# Tuning a minibinder against a STAS domain

The target is a STAS domain-containing protein, shown here as a sequence that may be just one domain of it: MSRPPTGHETVVRLRGELDALSAASIEPRLRPLAADRSRDLVLDLTAVTFCDSSGVALFERLNEQRMASTTLVLRGLGRQPRRVICLMGLDRVLTCESEIPVGRPAARH

The starting design is a 75-residue minibinder: EVVVIIRVREEWEGGREIITYEFRKRKISEEEKERLIERALLYQLRLFRRFGLSEERERELLELLYEFYRRIRRA

Computed backbone of the complex, before any changes:
């Protein structure tokens, strides 16, 4: 089963701390965007200075709405939020596009 | 601290929609701080049950929550 090609994406940029309170505050605004499976959804987290399990659980709930045929992309995750994703067992469920590890090692000489 | 969401909407040609939300803090009473911390702990317990995490994973997640706790108390 195929979906129509998306010609559009929605980029949501978050700034500040993503914790239990801010995650709860933002979820009603993000839920309709995640439910719109005709568009790709990117969460740009580059300016997020703190993210805990509440934030990662929000990402999982939004991702769940989009099913496998629609992409939710997390952009700009730092090391700490990536560790939280791994600890929650979601590293193979959530799509993280921050910096692309180059295929070449940086080891020289 | 109480978070106030400020939505900033930018539209970009070519079908890309860019929406910015900034989480702003304001001062809160010590009682509100304690309620915020308690709510965070209760939410964490629900997450542990939902995801069936091992004790080791729970401990590390709690360490991150304690960092959040320290930040709230400093505010």
């Amino acid at each position: 089963m195929s979906r129509p090609p998306t010609g559009h994406e929605t980029v949501v940029r978050l700034r500040g701390e993503l914790d239990a309170l801010s995650a709860a505050s933002i979820e009603p605004r993000l839920r309709p965007l995640a439910a719109d499976r005709s568009r790709d959804l990117v969460l740009d987290l580059t300016a997020v200075t703190f993210c805990d399990s509440s934030g990662v659980a929000l990402f999982e709930r939004l991702n769940e709405q989009r099913m496998a045929s629609t992409t939710l992309v997390l952009r700009g995750l730092g090391r700490q939020p990536r560790r939280v994703i791994c600890l929650m067992g979601l590293d193979r469920v959530l799509t993280c596009e921050s910096e692309i590890p180059v295929g070449r090692p940086a080891a020289r000489h | 601290e109480v978070v106030v969401i400020i939505r900033v909407r930018e539209e970009w040609e070519g079908g890309r929609e860019i929406i910015t939300y900034e989480f702003r803090k304001r001062k809160i009473s010590e009682e509100e701080k304690e309620r915020l911390i308690e709510r965070a702990l209760l939410y964490q317990l629900r997450l542990f049950r939902r995801f069936g995490l091992s004790e080791e994973r729970e401990r590390e997640l709690l360490e991150l929550l304690y960092e959040f706790y320290r930040r709230i108390r400093r505010a």

Its second strand pairs backbone to backbone with the target's strand from Glu9 to Arg15. Its two helices lie across a neighboring surface that includes target Ser53, Ala57, Leu87 and Met88.

Every structure here, and every verdict on whether binding rises, falls or holds, comes from computation rather than measurement. Each trial substitutes binder residues in the reference, the best design so far.

Trial 1. Problem: Phe23 sits against target Leu14, Leu18 and Ile26, and Phe51 against target Met88 and Leu90. What do Phe23Tyr and Phe51Tyr do together? Solution: The variant is predicted to bind more weakly and is dropped. It has no reliable modelled placement. A hydroxyl may be hard to bury among the nonpolar residues around position 23, but neither substitution is isolated.

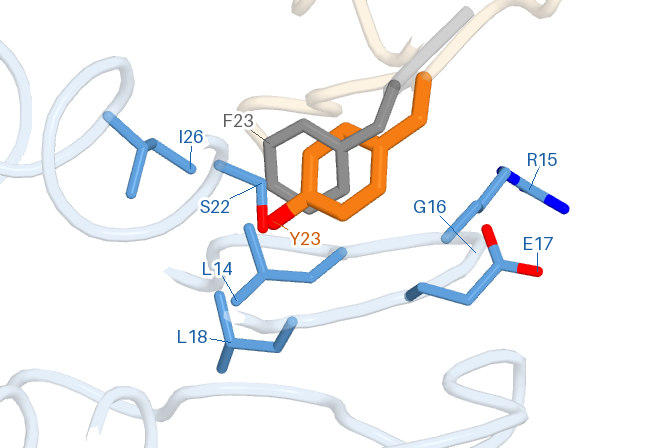
Phe23Tyr near target Leu14, Leu18 and Ile26, with the old side chain gray, the new one orange and target residues blue. These views use one predicted model apiece and draw its polar contacts as dashes; the discussion ignores those that don't recur across predictions.

Trial 2. Problem: Tyr43 touches target Ser54 and hydrogen-bonds to target Arg61, while Phe51 meets target Met88 and Leu90. How does Tyr43Asp with Phe51Tyr fare? Solution: Predicted binding is about unchanged, so the reference stays. Asp43 forms a salt bridge with target Arg61, and Tyr51 hydrogen-bonds to target Glu60 but leaves Met88. Gains and losses may cancel.

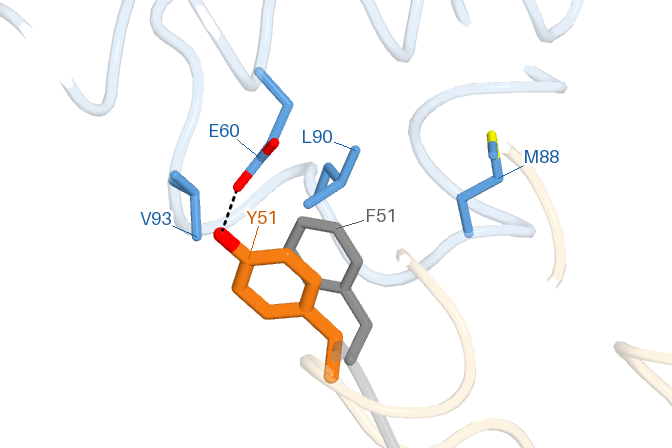
Phe51Tyr with target Glu60, Met88 and Leu90.

Trial 3. Problem: Arg16 makes a salt bridge with target Glu9, and Arg57 grazes target Cys86 and Leu87. What follows from Arg16Lys with Arg57Trp? Solution: The pair is predicted to bind more weakly and is discarded. No dependable pose emerges, so contacts cannot explain it. Lysine retains the positive charge, whereas tryptophan removes it and adds bulk, making position 57 a plausible suspect.

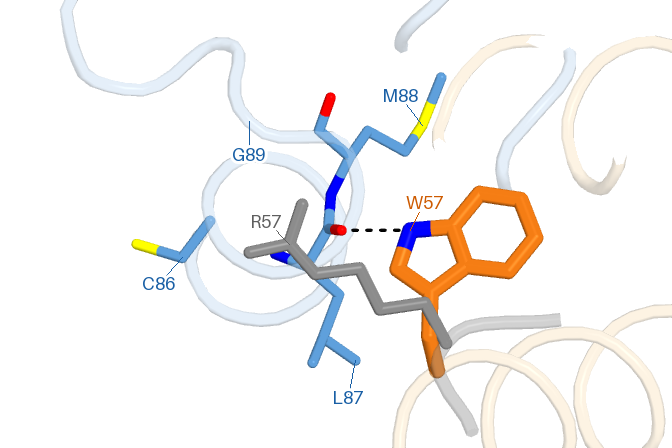
Arg57Trp beside target Cys86 and Leu87.

Trial 4. Problem: Gly15, in a loop, makes a backbone hydrogen bond to target His8. What does Gly15Asp do? Solution: This variant is predicted to bind more tightly and becomes the reference. Asp15 keeps the bond and also rests against target His8, while binder Gln44 gains hydrogen bonds to target Ser54 and the Ser53 backbone. A small polar side chain may steady the loop where the paired strands begin.

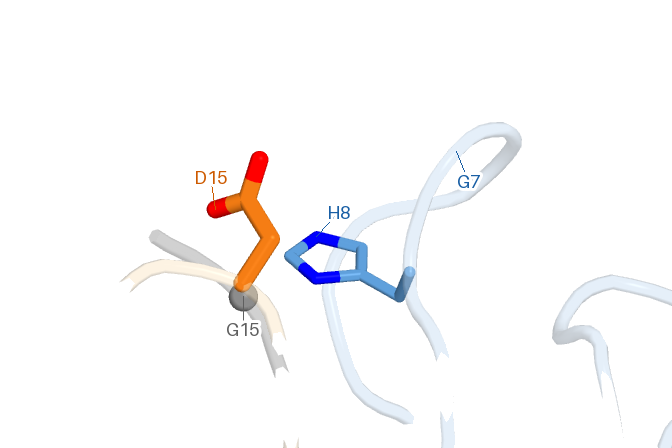
Gly15Asp beside target Gly7 and His8.

Trial 5. Problem: Ile18 lies against target Arg13. Tyr21 pairs with the target strand and nestles among its Val12, Leu14, Ile26 and Arg29. What happens with Ile18Asp and Tyr21Asn? Solution: The design is predicted to bind more weakly and is set aside. The binder shifts, pairing with the target through its own Val2 and Val4. Asn21 has no lasting contact, and Asp18 lands near the like charge of target Asp19. Losing nonpolar bulk probably loosens the original strand pairing.

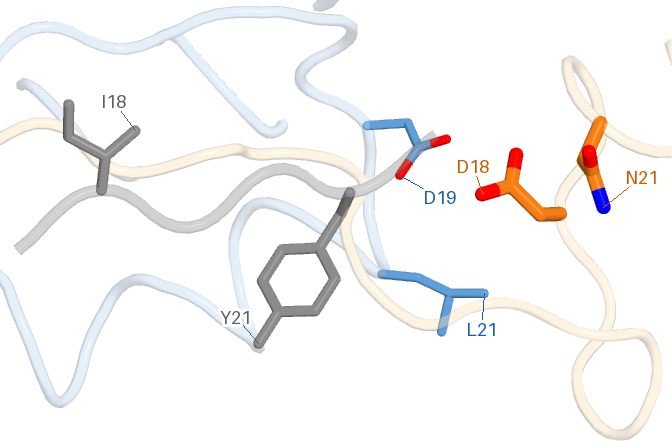
Tyr21Asn and Ile18Asp with target Asp19 and Leu21, the old binder laid onto the new pose.

Trial 6. Problem: Leu61, on the second helix, touches target Val84 and Leu87. What is the effect of Leu61Ala? Solution: With alanine the design is predicted to bind more weakly, so leucine stays. Ala61 reaches only target Leu87, and binder Glu60 loses its salt bridge to target Arg83. A methyl group is probably too small to cover this hydrophobic patch.

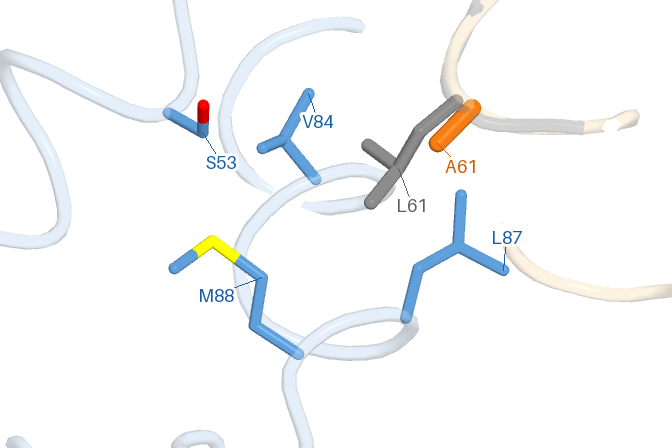
Leu61Ala facing target Val84 and Leu87.

Trial 7. Problem: Phe48 touches target Ser53, and Leu65 touches target Phe50 and Asp52. How do Phe48Tyr and Leu65Ile compare? Solution: They are predicted to bind more weakly and are not kept. Tyr48 adds a hydrogen bond to target Ser53, but Ile65 leaves target Phe50 and only brushes Asp52. Isoleucine branches closer to the backbone and may lack the reach, though either substitution could be responsible.

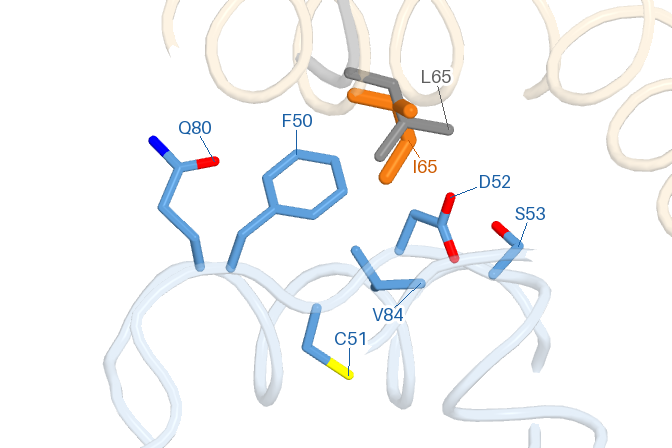
Leu65Ile near target Phe50, Asp52 and Ser53.

Trial 8. Problem: Val3 rests on target Leu21 and Ser22, and Arg57 now hydrogen-bonds to the backbone of target Cys86 and Leu87. What comes of Val3Gln with Arg57Leu? Solution: The variant is predicted to bind more weakly, leaving the reference in place. Gln3 makes no persistent contact, and Leu57 only skims target Leu87. Both the lost nonpolar contact and leucine's lack of side-chain hydrogen bonds could contribute.

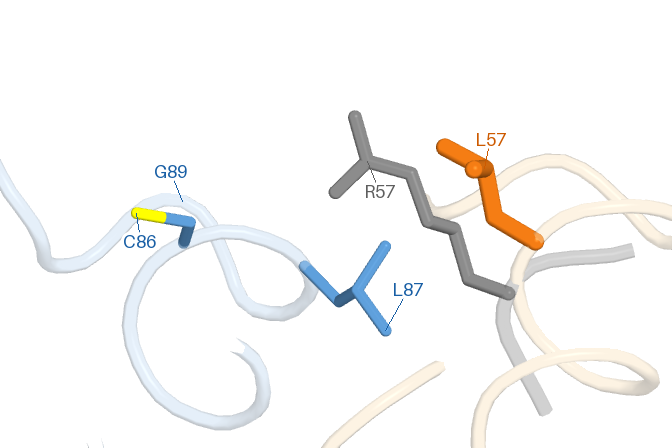
Arg57Leu near target Cys86 and Leu87.

Trial 9. Problem: In the current reference, Leu36 has no stable target contact and Ile72 touches target Glu17. What do Leu36Ile and Ile72Leu bring? Solution: Together they are predicted to bind more tightly, and both carry forward. Ile36 settles on target Leu21, which Leu72 just reaches, although binder Gln44 loses hydrogen bonds. Better nonpolar cover of that leucine may explain the gain, but neither substitution is tested alone.

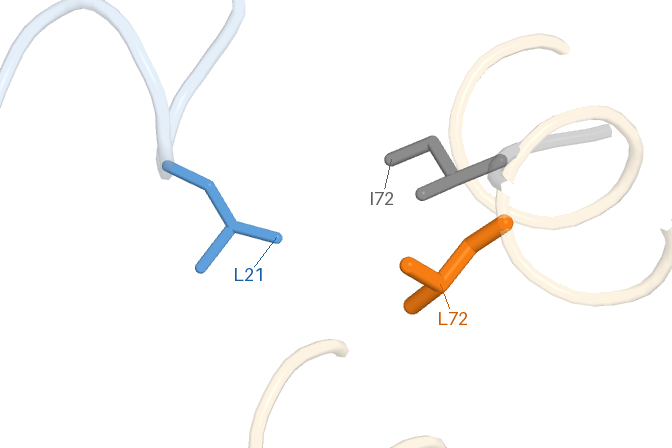
Ile72Leu near target Leu21.

Trial 10. Problem: Arg71 lies on target Phe50 and forms a salt bridge with target Glu17. What does Arg71Asn do? Solution: The design is predicted to bind much more weakly, and arginine is retained. Asn71 holds no steady contact, and binder Val4, Lys25 and Ile36 also lose contacts. Asparagine is probably too short to reach the target, and it has no charge to offer the glutamate.

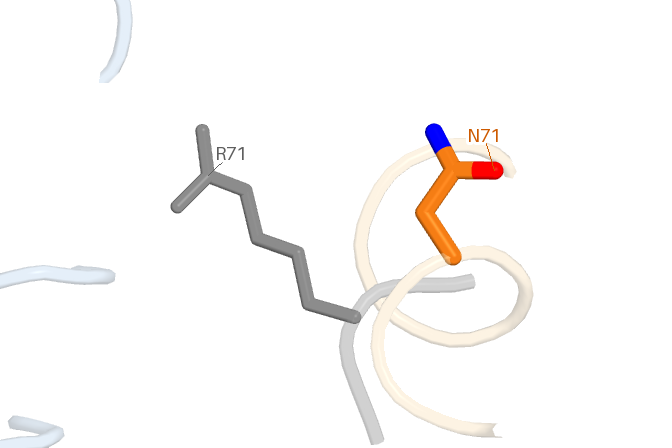
Arg71Asn, with no target residue near enough to draw.

Trial 11. Problem: Val4 touches target Leu21, Ser22 and Ser25, while Phe23 touches target Leu14, Leu18, Ser22 and Ile26. How does Val4Thr with Phe23Leu turn out? Solution: This pair is predicted to bind much more weakly and is dropped. Thr4 disengages, and Leu23 keeps its backbone bond but no longer reaches target Leu14 or Leu18. Leucine likely underfills the pocket, though the more polar threonine may share the blame.

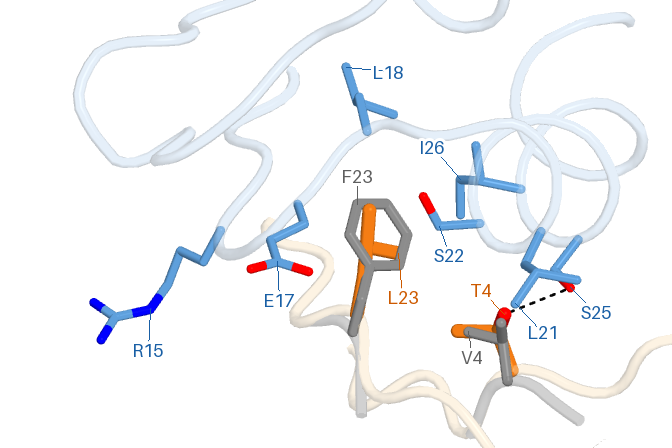
Phe23Leu and Val4Thr with target Leu18, Leu21, Ser22 and Ile26.

Trial 12. Problem: Arg57 leans on target Leu87 in this reference. What is the result of Arg57Asp? Solution: The variant is predicted to bind more weakly and is not adopted. Asp57 still touches target Leu87, so contacts alone give no explanation. Backbone carbonyls at the end of that target helix may prefer a positive neighbor, which would also fit the tryptophan and leucine trials.

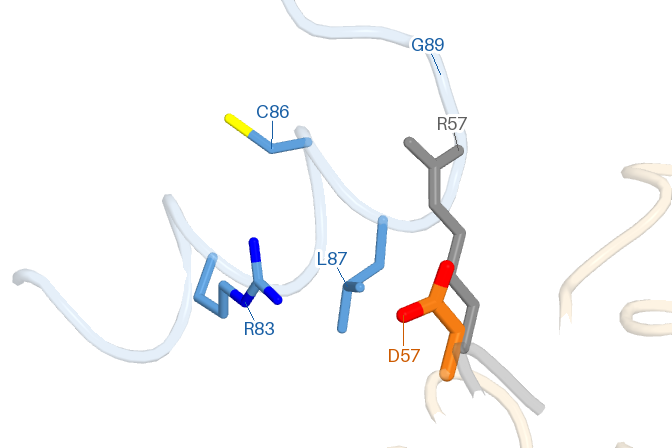
Arg57Asp near target Arg83, Cys86 and Leu87.

Trial 13. Problem: Asp15 now touches target Gly7, and Leu61 touches target Leu87. What happens with Asp15Tyr and Leu61Arg? Solution: The combination is predicted to bind much more weakly, so the reference stands. Tyr15 contacts target His8 and bonds with its backbone, but Arg61 finds no lasting partner. A charge on this hydrophobic patch is the likelier cause, consistent with the alanine trial, although it is not isolated.

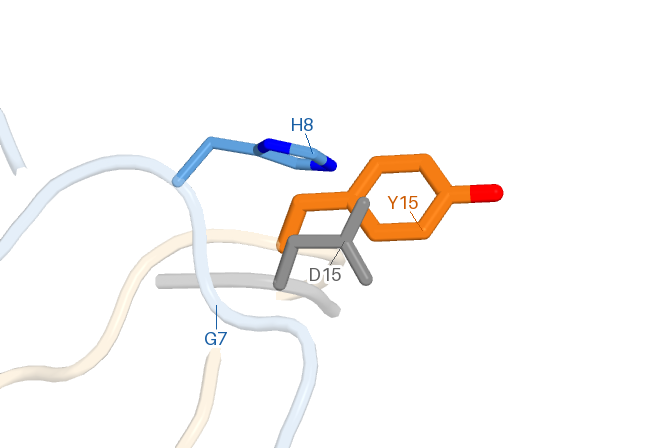
Asp15Tyr beside target Gly7 and His8.

Trial 14. Problem: Phe51 sits on target Met88 and Leu90, and Phe68 on target Asp19, Ala20, Leu21 and Phe50. What do Phe51Tyr and Phe68Arg do? Solution: The design is predicted to bind more tightly and becomes the reference. Tyr51 keeps both contacts and hydrogen-bonds to target Glu60. Arg68 stays on target Phe50 while forming salt bridges with target Glu17 and Asp19. Matching that acidic loop may matter most, since Tyr51 brings no gain in its earlier pairings, but the credit cannot be separated.

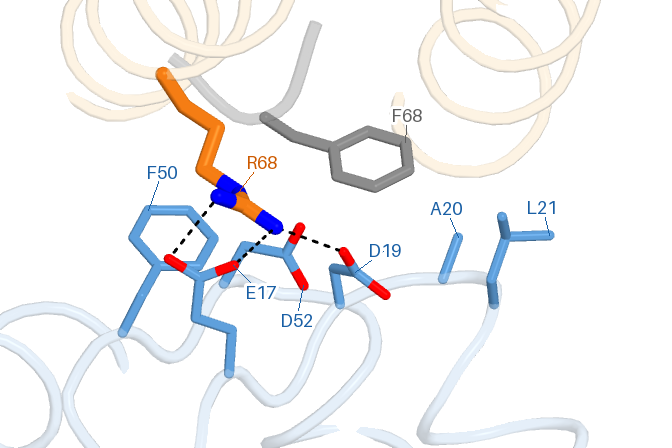
Phe68Arg with target Glu17, Asp19 and Phe50.

Trial 15. Problem: Tyr43 rests on target Ser54, while Arg50 currently has no regular partner. How do Tyr43Lys and Arg50Lys fare? Solution: The variant is predicted to bind more weakly and is discarded. Lys43 only brushes target Ala20 and Ala24, and Lys50 remains unengaged. Target Arg61 may repel a lysine at position 43, which would fit its pairing with aspartate there in trial 2.

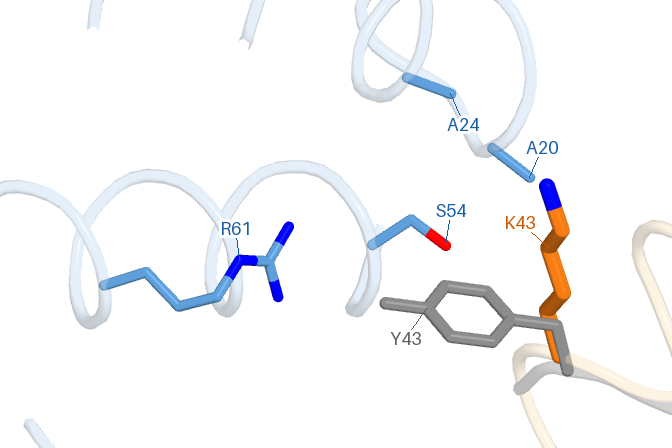
Tyr43Lys near target Ala20, Ala24, Ser54 and Arg61.

Trial 16. Problem: Phe23 still lies among target Leu14, Leu18, Ser22 and Ile26. What does Phe23Asn do alone? Solution: It is predicted to bind more weakly, so phenylalanine stays. Asn23 keeps the backbone bond to target Arg15 and adds a hydrogen bond to the target's Glu17 backbone, but abandons the pocket. Together with the tyrosine and leucine trials, this suggests a site suited to a fully nonpolar ring.

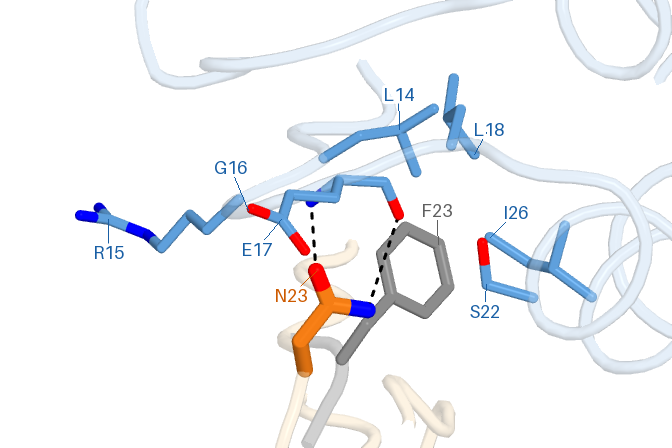
Phe23Asn with target Leu14, Glu17, Leu18 and Ile26.

Trial 17. Problem: Gln44 now hydrogen-bonds to target Asp52, Ser53 and Ser54. What is the effect of Gln44Phe? Solution: The design is predicted to bind much more weakly and is set aside. Phe44 scarcely meets target Ser53, and binder Leu47, Arg57 and Leu61 lose contacts too. A bulky ring cannot satisfy this polar cluster and probably displaces the helices.

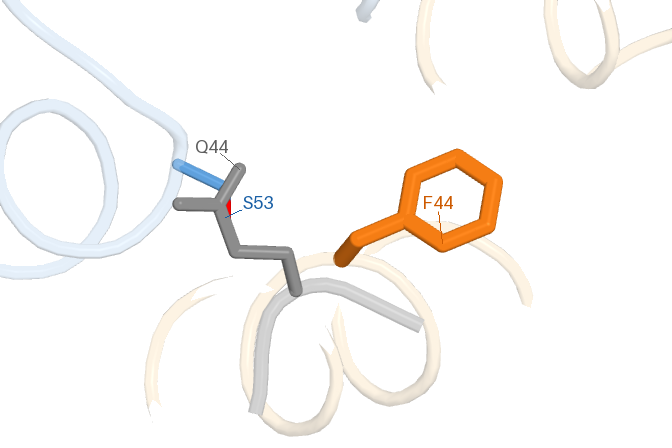
Gln44Phe near target Ser53.

Trial 18. Problem: Gln44 has the same polar partners, and Arg46 has no steady target contact. What follows from Gln44Phe with Arg46Tyr? Solution: This variant is also predicted to bind much more weakly and is not kept. Its placement is too uncertain to yield contacts. Gln44Phe alone causes a large predicted loss, and Arg46Tyr evidently does not offset it.

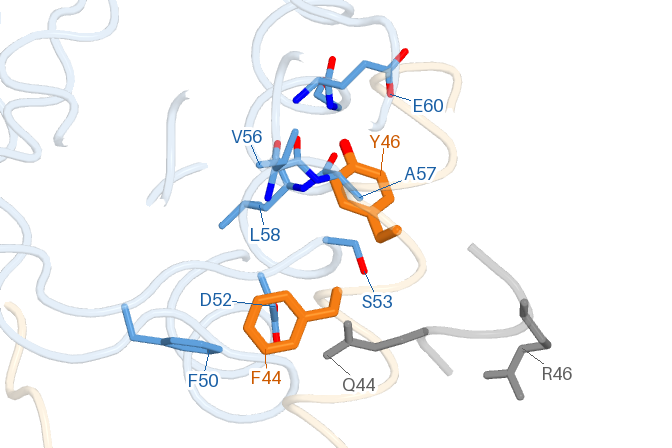
Gln44Phe and Arg46Tyr, laid onto the earlier pose, near target Asp52, Ser53 and Ala57.

The best design is the one from trial 14, carrying Gly15Asp, Leu36Ile, Phe51Tyr, Phe68Arg and Ile72Leu. It is predicted to bind much more tightly than the start, with a confidently modelled interface.

Its sequence is: EVVVIIRVREEWEGDREIITYEFRKRKISEEEKERIIERALLYQLRLFRRYGLSEERERELLELLYERYRRLRRA

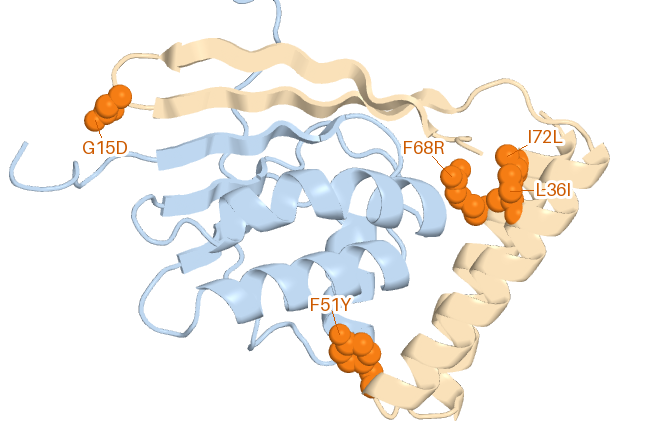
The final complex, with the target pale blue, the binder pale orange and side chains that differ from the start as orange spheres.

The predictions favor a binder strand paired with target Glu9 through Arg15, anchored by binder Tyr21 and Phe23 against target Leu14 and Ile26, with aspartate at 15 in the preceding loop. They favor nonpolar cover for target Leu21 from binder Val3, Val4 and Ile36, and for target Val84 and Leu87 from binder Leu61.

Polar sites favor matching partners: binder Gln44 for target Asp52, Ser53 and Ser54, arginines at 68 and 71 near the target's acidic Glu17 and Asp19, and Arg57 by the target's Cys86 and Leu87 backbone. Binder Tyr51 suits a mixed site, covering target Met88 while bonding to its Glu60.

The predictions argue against smaller or more polar side chains at binder positions 21, 23 and 61, a nonpolar ring at 44, a negative charge at 57, and a short neutral residue at 71.